Scientist: The target is a rhodanese-related sulfurtransferase from Candidatus Nanohaloarchaeota: MDTITTEELQQLKDSGKPFRLVDVLSIDHFQEEHIQGAVNLPLSDIASEAMDRFDMNDEIIVYCKDKECSASPKAAAKLESIGFQNVKDYEEGLKGWKNAGKPTES

The starting nanobody, numbered sequentially along its chain, is: QVQLVESGGGLVQAGASLRLSCAASGSEDSDHGSFFGWYRQAPGKQRELVAAINDVGGRKNYADSVKGRFTISRDRAKNMVYLQMNSLKPEDTAVYYCNFFEHDGDEGDRSWGQGTQVTVSS

Computed backbone of the complex, before any changes:
């Protein structure tokens, strides 16, 4: 399981390289607040929706609320088991992003 | 449940073509988010997804290593899935498996059939 730090995620966003930032919590949580540029795909919907929404070669970064949230490592594992080749877990999640003073949206 | 039987493998020279077939049977009428996938496993390597086709919308996905060379297709009337493999390379040598992937809540172990061997000689 590959992970990405806050600084690495910021560098990726700054680079202009394409990637998918995926909030894996419920739509209600996503609508309340999410990292700028994220899309929502709840953990429970990954198996049924991921192959339609993403290319298997996309760089995909999953996250959830904070380091104690288990949804994002489970989401990463599920994407890898399906066959997605470039998956990383942003373990610090929304809380870590906000603590670093970085932008969110709703 | 879906039962899948692969065929069409063989020994070929580099640059040749093969067409793999996958006969599907059982309950496979999931309308959204399900896909058929061709996976391959070379000796000493993990199984990898090389091509997928969405069951309903027909959207296709390919690993970068096979783009432009492999084409997945589905014949819904015959319940068949095909993998057309052109310009084969020794690196394509593997056992090829067809699978129907659907949401189950866990990744759990999946039962894989025998598959069909593709061997590409240089």
């Amino acid at each position: 399981m590959d992970t990405i730090t806050t600084e690495e995620l910021q560098q990726l966003k700054d680079s202009g390289k394409p990637f998918r930032l995926v909030d894996v919590l419920s739509i209600d949580h996503f609508q309340e607040e999410h990292i700028q540029g994220a899309v929502n795909l709840p953990l429970s919907d990954i198996a049924s929706e991921a192959m339609d929404r993403f290319d298997m070669n996309d760089e995909i970064i999953v996250y959830c609320k904070d380091k104690e949230c288990s949804a994002s490592p489970k989401a990463a594992a599920k994407l890898e088991s399906i066959g997605f080749q470039n998956v990383k877990d942003y373990e610090e999640g929304l809380k870590g992003w906000k603590n670093a003073g970085k932008p969110t949206e709703s | 449940q879906v039962q899948l039987v692969e065929s069409g493998g063989g020994l070929v020279q580099a640059g040749a073509s093969l067409r793999l077939s996958c006969a599907a049977s059982g309950s496979e009428d999931s309308d959204h988010g399900s896909f058929f996938g061709w996976y391959r496993q070379a000796p000493g390597k993990q199984r990898e997804l090389v091509a997928a086709i969405n069951d309903v919308g027909g959207r296709k996905n390919y690993a970068d290593s096979v783009k432009g060379r492999f084409t997945i297709s589905r014949d819904r009337a015959k319940n068949m899935v095909y993998l057309q493999m052109n310009s084969l390379k020794p690196e394509d040598t593997a056992v090829y498996y067809c699978n129907f992937f659907e949401h189950d809540g866990d990744e759990g172990d999946r039962s894989w059939g025998q598959g069909t061997q593709v061997t590409v000689s240089s």

All structures and binding effects here are computed estimates that await experimental confirmation.

What do p.Asn61Tyr and p.Gly105Tyr in the nanobody do to the interaction?

Colleague: They are predicted to loosen it. In CDR2, Asn61 hydrogen-bonds to the backbone of target Met51 and Met56, while Gly105 in CDR3 has no steady contact. A bulky ring may not replace that small amide, but the candidate has no reliable pose to confirm this.

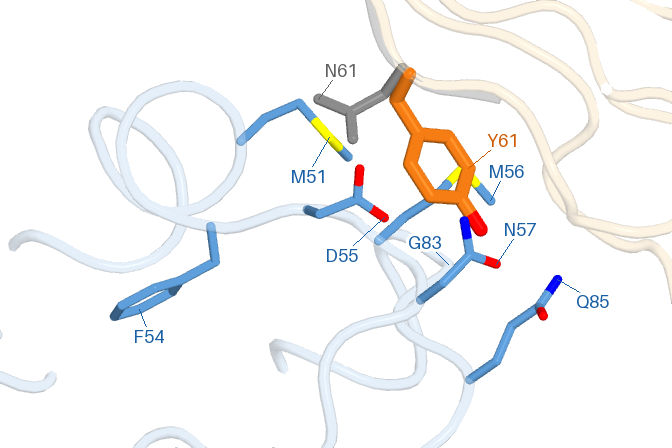
p.Asn61Tyr is overlaid on the parent's pose near target Met51 and Met56, with the old side chain gray, the new one orange and target residues blue. Here and below, any dashes link polar atoms that lie close in one sampled model; the text goes by what most predictions agree on, which may be fewer bonds.

Scientist: Do p.Gly33Asn, p.Asn61Lys and p.His103Lys weaken or strengthen binding?

Colleague: They weaken it, by prediction. In the parent, Gly33 grazes the target, His103 rests on target Ala47 and Ser48, and Asn61 makes its backbone bonds. Lysine cannot accept hydrogen bonds as asparagine can, which may matter, though the candidate's placement is uncertain.

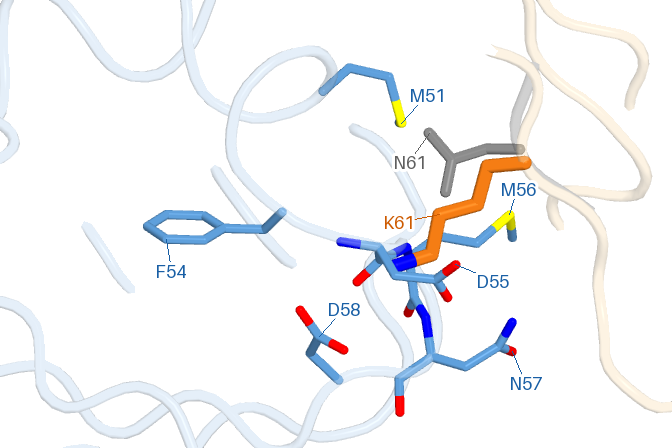
p.Asn61Lys is overlaid on the parent's pose near target Met51, Phe54 and Met56.

Scientist: Is the candidate with p.Asn54Arg and p.Arg59Tyr better, worse or a tie?

Colleague: Worse, as modelled. The parent's Asn54 hydrogen-bonds to target Asp52, and its Arg59 lies against that aspartate while bonding to the backbone of target Met51 and Phe54. No dependable pose emerges, so disruption of this polar network is only an inference.

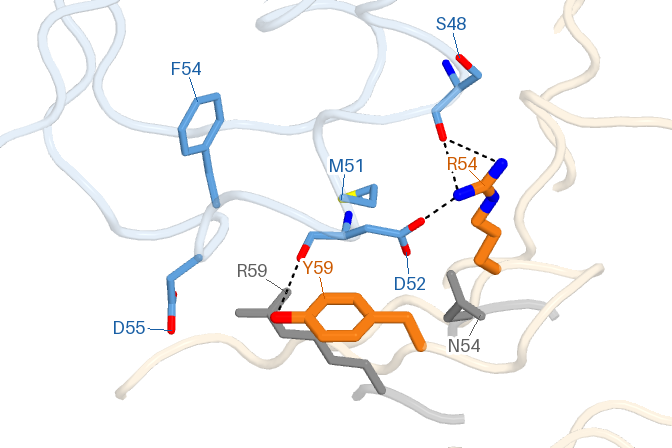
p.Asn54Arg and p.Arg59Tyr are shown near target Met51, Asp52 and Phe54.

Scientist: Which way do p.Phe101Ile and p.Arg110Ile shift affinity?

Colleague: Downward; predicted affinity drops. In CDR3, Phe101 touches target Ala47 and Ile82, and Arg110 bonds to the backbone of target Ser81. Isoleucine offers neither a ring nor a side-chain donor, a plausible cost, although the new contacts cannot be assigned.

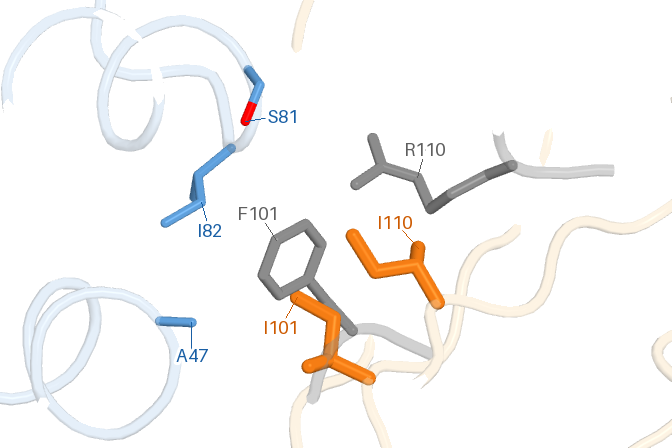
p.Phe101Ile and p.Arg110Ile are overlaid on the parent's pose near target Ala47, Ser81 and Ile82.

Scientist: I'm deciding whether to order p.Phe101Tyr with p.Arg110His. Does it bind better or worse than the parent?

Colleague: Far better, by prediction, and it becomes the parent. Tyr101 stays against target Ile82 and adds a hydrogen bond to the backbone of target Ala47. His110 preserves the bond to target Ser81 and also leans on Ile82. Rings bearing polar groups seem to suit this mix of hydrophobic surface and accessible backbone, though neither mutation can take sole credit. Elsewhere, the binder's backbone gains bonds from Gly33 to target Asp52 and from Asp106 to target Lys78.

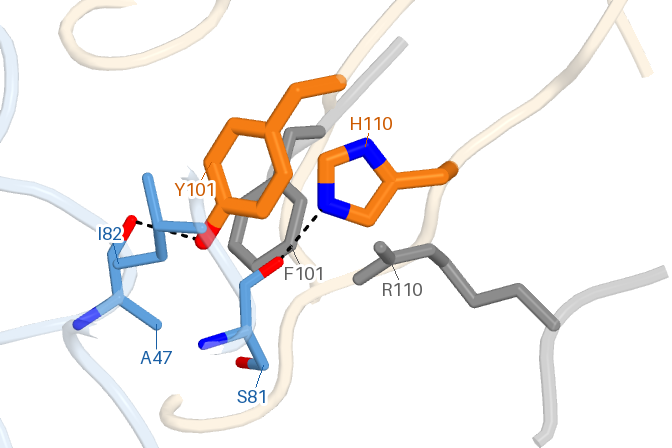
p.Phe101Tyr and p.Arg110His are shown with target Ala47, Ser81 and Ile82.

Scientist: Would p.Asp55Ser and p.Gly108Val leave binding unaffected?

Colleague: No, binding is expected to drop. Binder position 55 has no steady contact either way. Gly108 only brushes target Ala47, whereas valine settles against target Lys78 and Ile82. However, Gly33 loses its bond, and binder Phe35 trades target Ile82 for Asp52, which may offset the added packing.

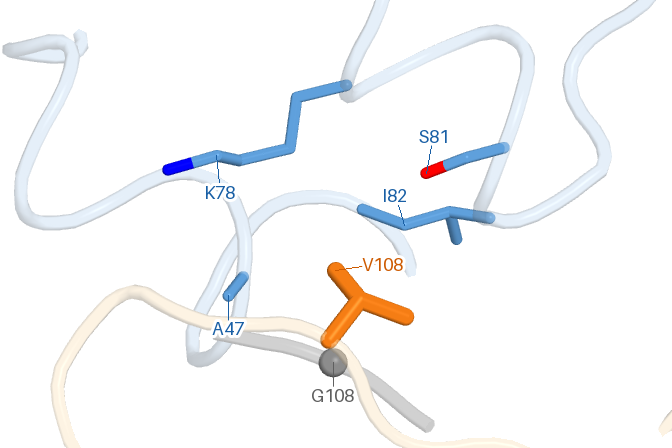
p.Gly108Val is shown with target Ala47, Lys78 and Ile82.

Scientist: What do p.Glu107Tyr and p.His110Phe do to the interaction?

Colleague: They loosen it greatly in the model. Binder position 107 hardly reaches the target with either residue. Phe110 lies against target Ser81 and Ile82 but cannot make histidine's hydrogen bond to the Ser81 backbone, suggesting that a ring alone is insufficient here.

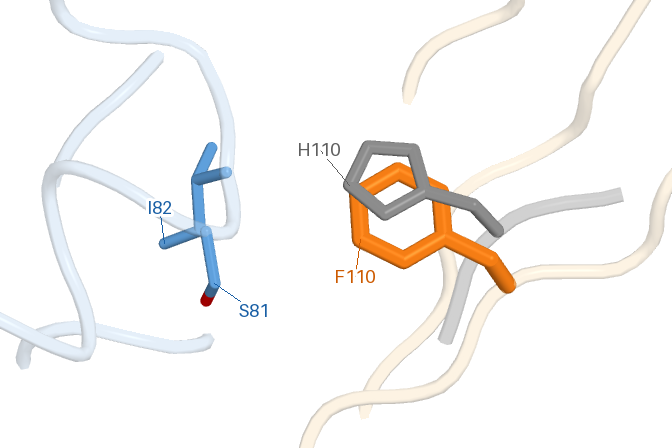
p.His110Phe is shown with target Ser81 and Ile82.

Scientist: Do p.Phe36Tyr, p.Gly57Thr and p.Gly108Val weaken or strengthen binding?

Colleague: They strengthen predicted binding, and all three carry forward. Thr57 hydrogen-bonds to target Asp52, where glycine offers no steady contact. Val108 again meets target Lys78 and Ile82, while position 36 stays off the interface. Binder Leu49 and Ala52 gain packing against target Met51, although Gly33 and Tyr39 lose their bonds to the target. Since Val108 also appears in a losing candidate, Thr57 is a tempting explanation, but it is not isolated.

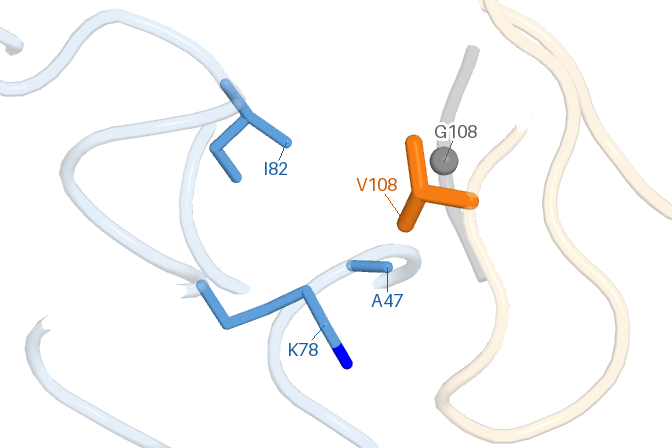
p.Gly108Val is shown beside target Ala47, Lys78 and Ile82.

Scientist: How would you tag p.Thr57Ala with p.Asp106Ser: better, worse or tie?

Colleague: Worse, as computed. Ala57 lacks the hydroxyl and loses the bond to target Asp52. Ser106 keeps the bond to target Lys78, which uses the binder's backbone. That points toward the threonine as the more important loss.

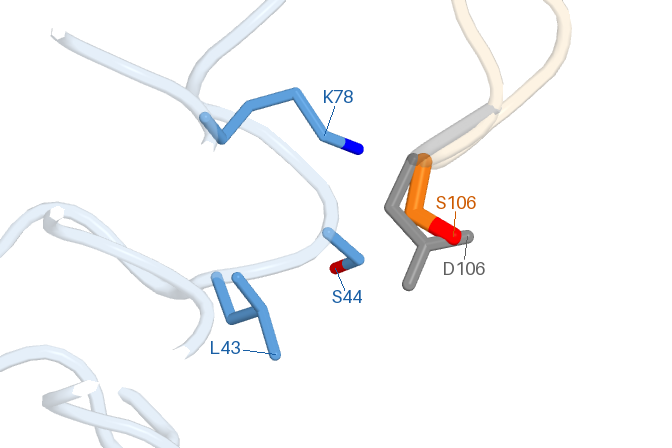
p.Asp106Ser is shown with target Leu43, Ser44 and Lys78.

Scientist: In which direction do p.Asn61Gly, p.Tyr101Trp and p.Val108Ile move affinity?

Colleague: Sharply downward, by prediction. In this parent, Asn61 bonds to the backbone of target Met51, Phe54 and Met56, Tyr101 bonds to target Ala47, and Val108 touches target Lys78 and Ile82. Removing the amide and hydroxyl while adding bulk could disturb both patches, but the candidate cannot be placed reliably.

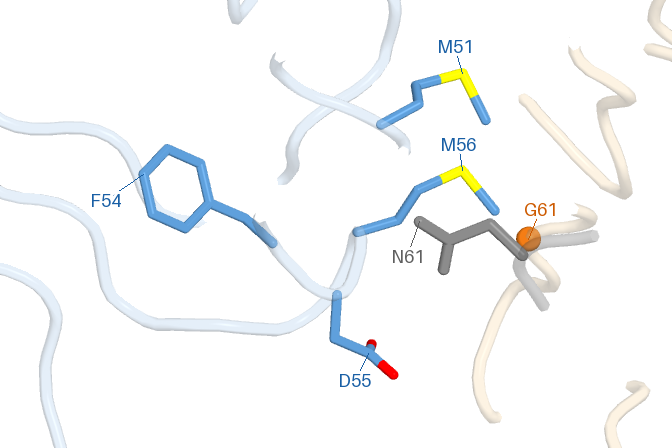
p.Asn61Gly is shown with target Met51, Phe54, Asp55 and Met56.

Scientist: If I order p.Arg59Tyr, p.Tyr101Ala and p.Gly105Met together, should I expect better or worse binding?

Colleague: Expect worse. Tyr59 keeps arginine's contact with target Asp52 and adds target Met51, while position 105 remains marginal. Ala101, however, loses tyrosine's hold on target Ala47 and Ile82, probably because it is too short. Binder Leu49 and Ala52 also leave Met51.

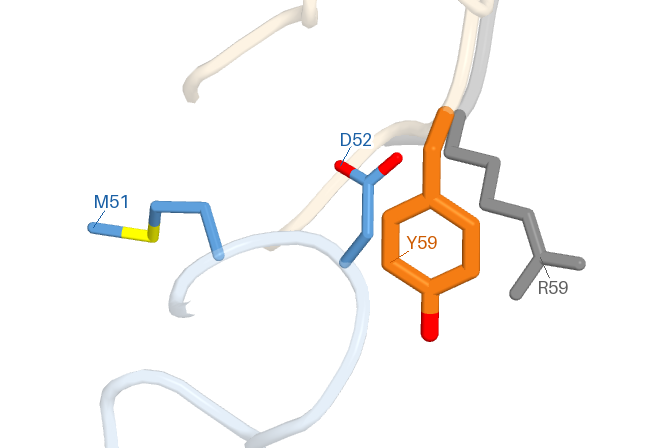
p.Arg59Tyr is shown with target Met51 and Asp52.

Scientist: Is it true that p.Ser34Arg and p.His103Thr would leave binding unaffected?

Colleague: No, predicted binding rises, and this becomes the parent. Binder position 34 has no steady contact before or after, and Thr103 rests on target Ala47 and Ser48 as histidine does. Tyr101 gains packing against Ala47, and the binder's Gly105 backbone bonds to target Lys78. The smaller threonine might let CDR3 settle closer, but the mutated residues' own contacts don't explain the gain.

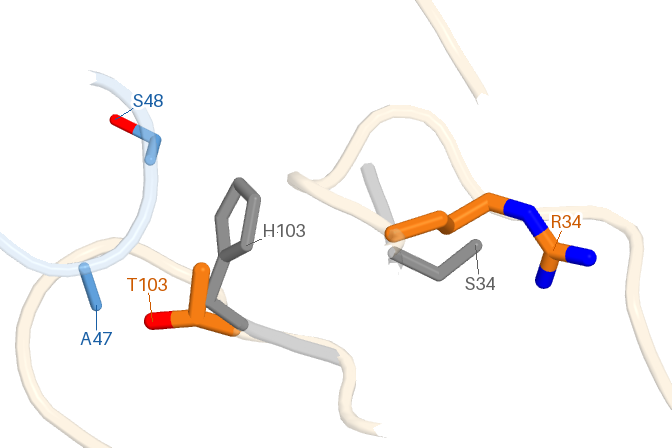
p.His103Thr and p.Ser34Arg are shown with target Ala47 and Ser48.

Scientist: What happens to the interaction with p.Phe35Glu, p.Tyr101Asn and p.Val108Ile?

Colleague: It is predicted to loosen greatly. The parent's Phe35, in CDR1, covers target Ser48 and Met51, while its Tyr101 and Val108 share target Ile82. Replacing two rings with polar groups probably sacrifices packing and puts an acid near target Asp52, though there is no trustworthy pose to check.

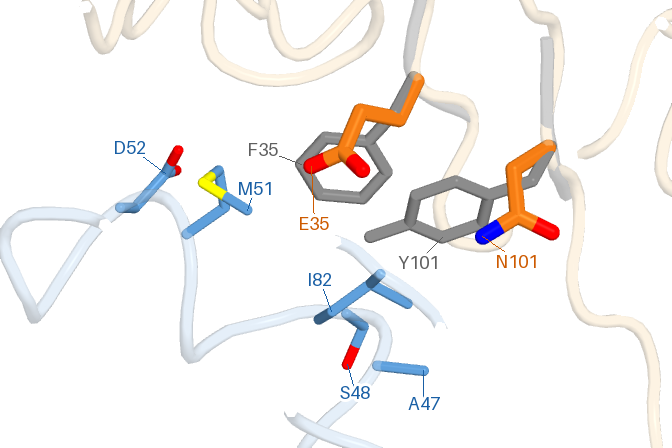
p.Phe35Glu and p.Tyr101Asn are overlaid on the parent's pose near target Ala47, Met51, Asp52 and Ile82.

Scientist: Do p.Phe35Leu, p.Tyr101Leu and p.Thr103Leu strengthen or weaken binding?

Colleague: They weaken modelled binding. Each leucine keeps only part of its predecessor's role. Leu35 holds target Met51 and Leu103 holds target Ala47, but both lose target Ser48. Leu101 retains target Ile82 without the bond or packing to Ala47. Hydrophobicity alone seems a poor substitute for shape and hydrogen bonding.

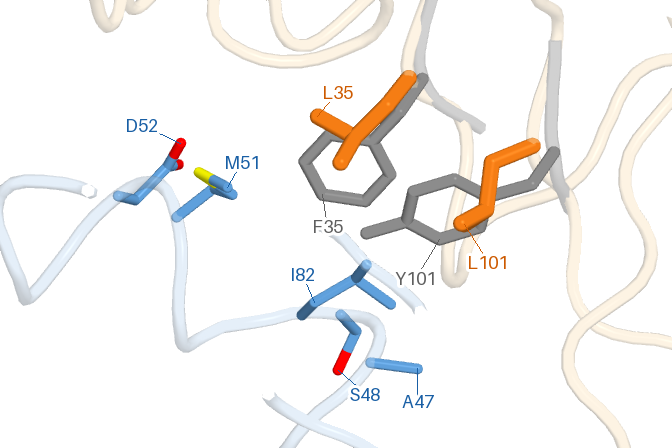
p.Phe35Leu and p.Tyr101Leu are shown with target Ala47, Ser48, Met51 and Ile82.

Scientist: Better, worse or tie for p.Thr57Glu, p.Asn61Asp and p.Tyr101Leu?

Colleague: Far worse, by prediction, and the pose shifts. Glu57 puts a negative charge beside target Asp52, and Asp61 puts another beside target Asp55, both replacing hydrogen bonds. Leu101 touches target Met51 and Ile82 but loses target Ala47. Charge repulsion probably compounds the missing bonds.

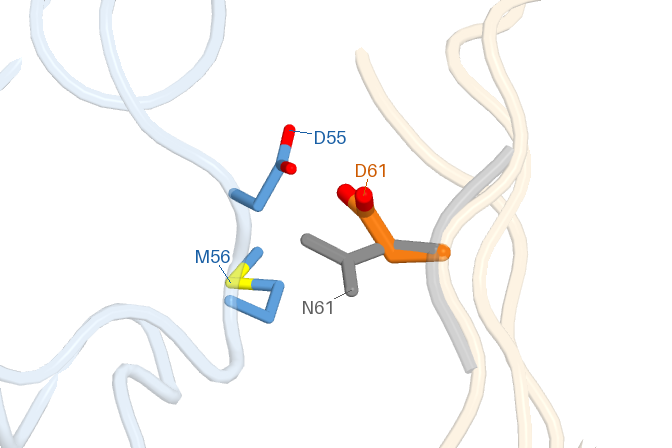
p.Asn61Asp is shown near target Asp55 and Met56, with the parent overlaid on the candidate's pose.

Scientist: Which way does affinity go with p.Asn54Val and p.Tyr101Trp?

Colleague: Computed affinity falls steeply. Val54 touches target Met51 and Asp52 but cannot form asparagine's bond to the aspartate. Trp101 sits against target Met51 and Ile82, giving up target Ala47. Binder Gly105 loses its bond and Val108 leaves Ile82, so the larger ring may be displacing CDR3.

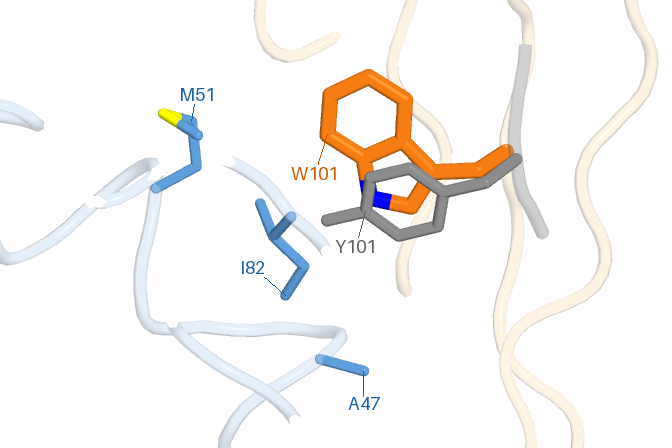
p.Tyr101Trp is shown with target Ala47, Met51 and Ile82.

Scientist: I'm considering ordering p.Arg59Lys with p.Tyr101Leu. Does it bind better or worse than the parent?

Colleague: Worse; predicted binding drops. Lys59 rests against target Asp52 as arginine does, whereas Leu101 keeps only target Ile82, losing target Ala47. Some packing against target Met51 and Ser48 also disappears elsewhere. Losing tyrosine is the likelier cause, consistent with every candidate that replaces it.

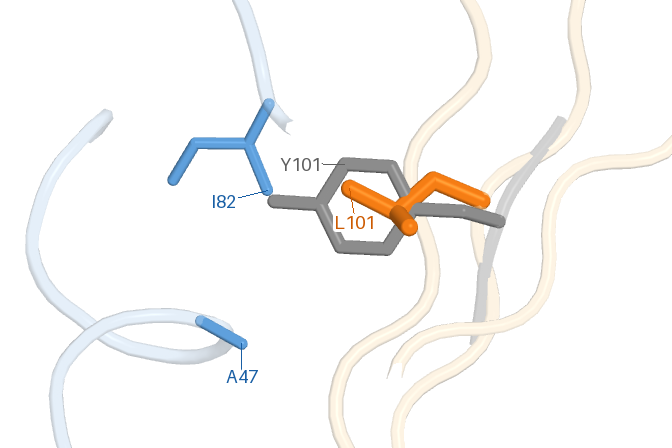
p.Tyr101Leu is shown with target Ala47 and Ile82.

Scientist: Which design comes out best overall?

Colleague: The one carrying p.Ser34Arg, p.Phe36Tyr, p.Gly57Thr, p.Phe101Tyr, p.His103Thr, p.Gly108Val and p.Arg110His. It is predicted to bind far better than the start, with a confidently modelled interface. Its sequence is: QVQLVESGGGLVQAGASLRLSCAASGSEDSDHGRFYGWYRQAPGKQRELVAAINDVTGRKNYADSVKGRFTISRDRAKNMVYLQMNSLKPEDTAVYYCNFYETDGDEVDHSWGQGTQVTVSS

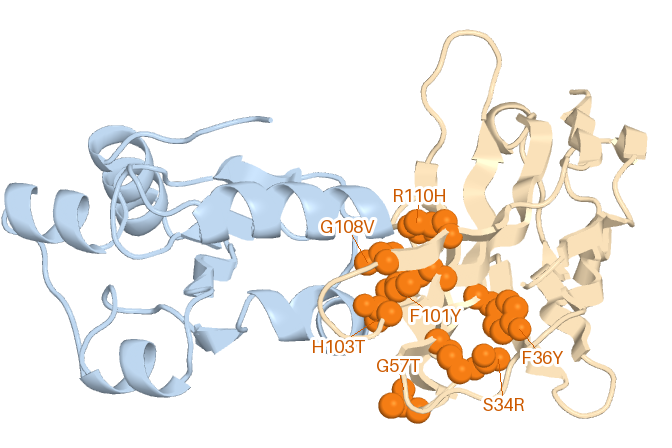
The whole final complex shows the target in pale blue and the binder in pale orange, with side chains that differ from the start as orange spheres.

Scientist: What does this target want from a binder?

Colleague: The predictions favor packing combined with hydrogen bonds, especially to the target's backbone. In CDR3, that means tyrosine at 101 bridging target Ala47 and Ile82, and a hydrogen-bonding residue such as histidine at 110 for target Ser81. Compact Thr103 and Val108 fit against the target's helices, while the binder's backbone at 105 and 106 engages target Lys78.

In CDR2, they favor neutral polar side chains: Asn54 and Thr57 for target Asp52, and Asn61 for the backbone of target Met51, Phe54 and Met56. The binder's hydrophobic Phe35, Leu49 and Ala52 surround Met51, and framework Asp64 and Lys67 add a backbone bond to target Asn57 and a salt bridge to target Asp55, respectively.

They disfavor acids at binder positions 35, 57 and 61, either shrinking or enlarging Tyr101, and trading hydrogen bonds for purely hydrophobic contact. Because every candidate combines mutations, each single-position preference remains an inference.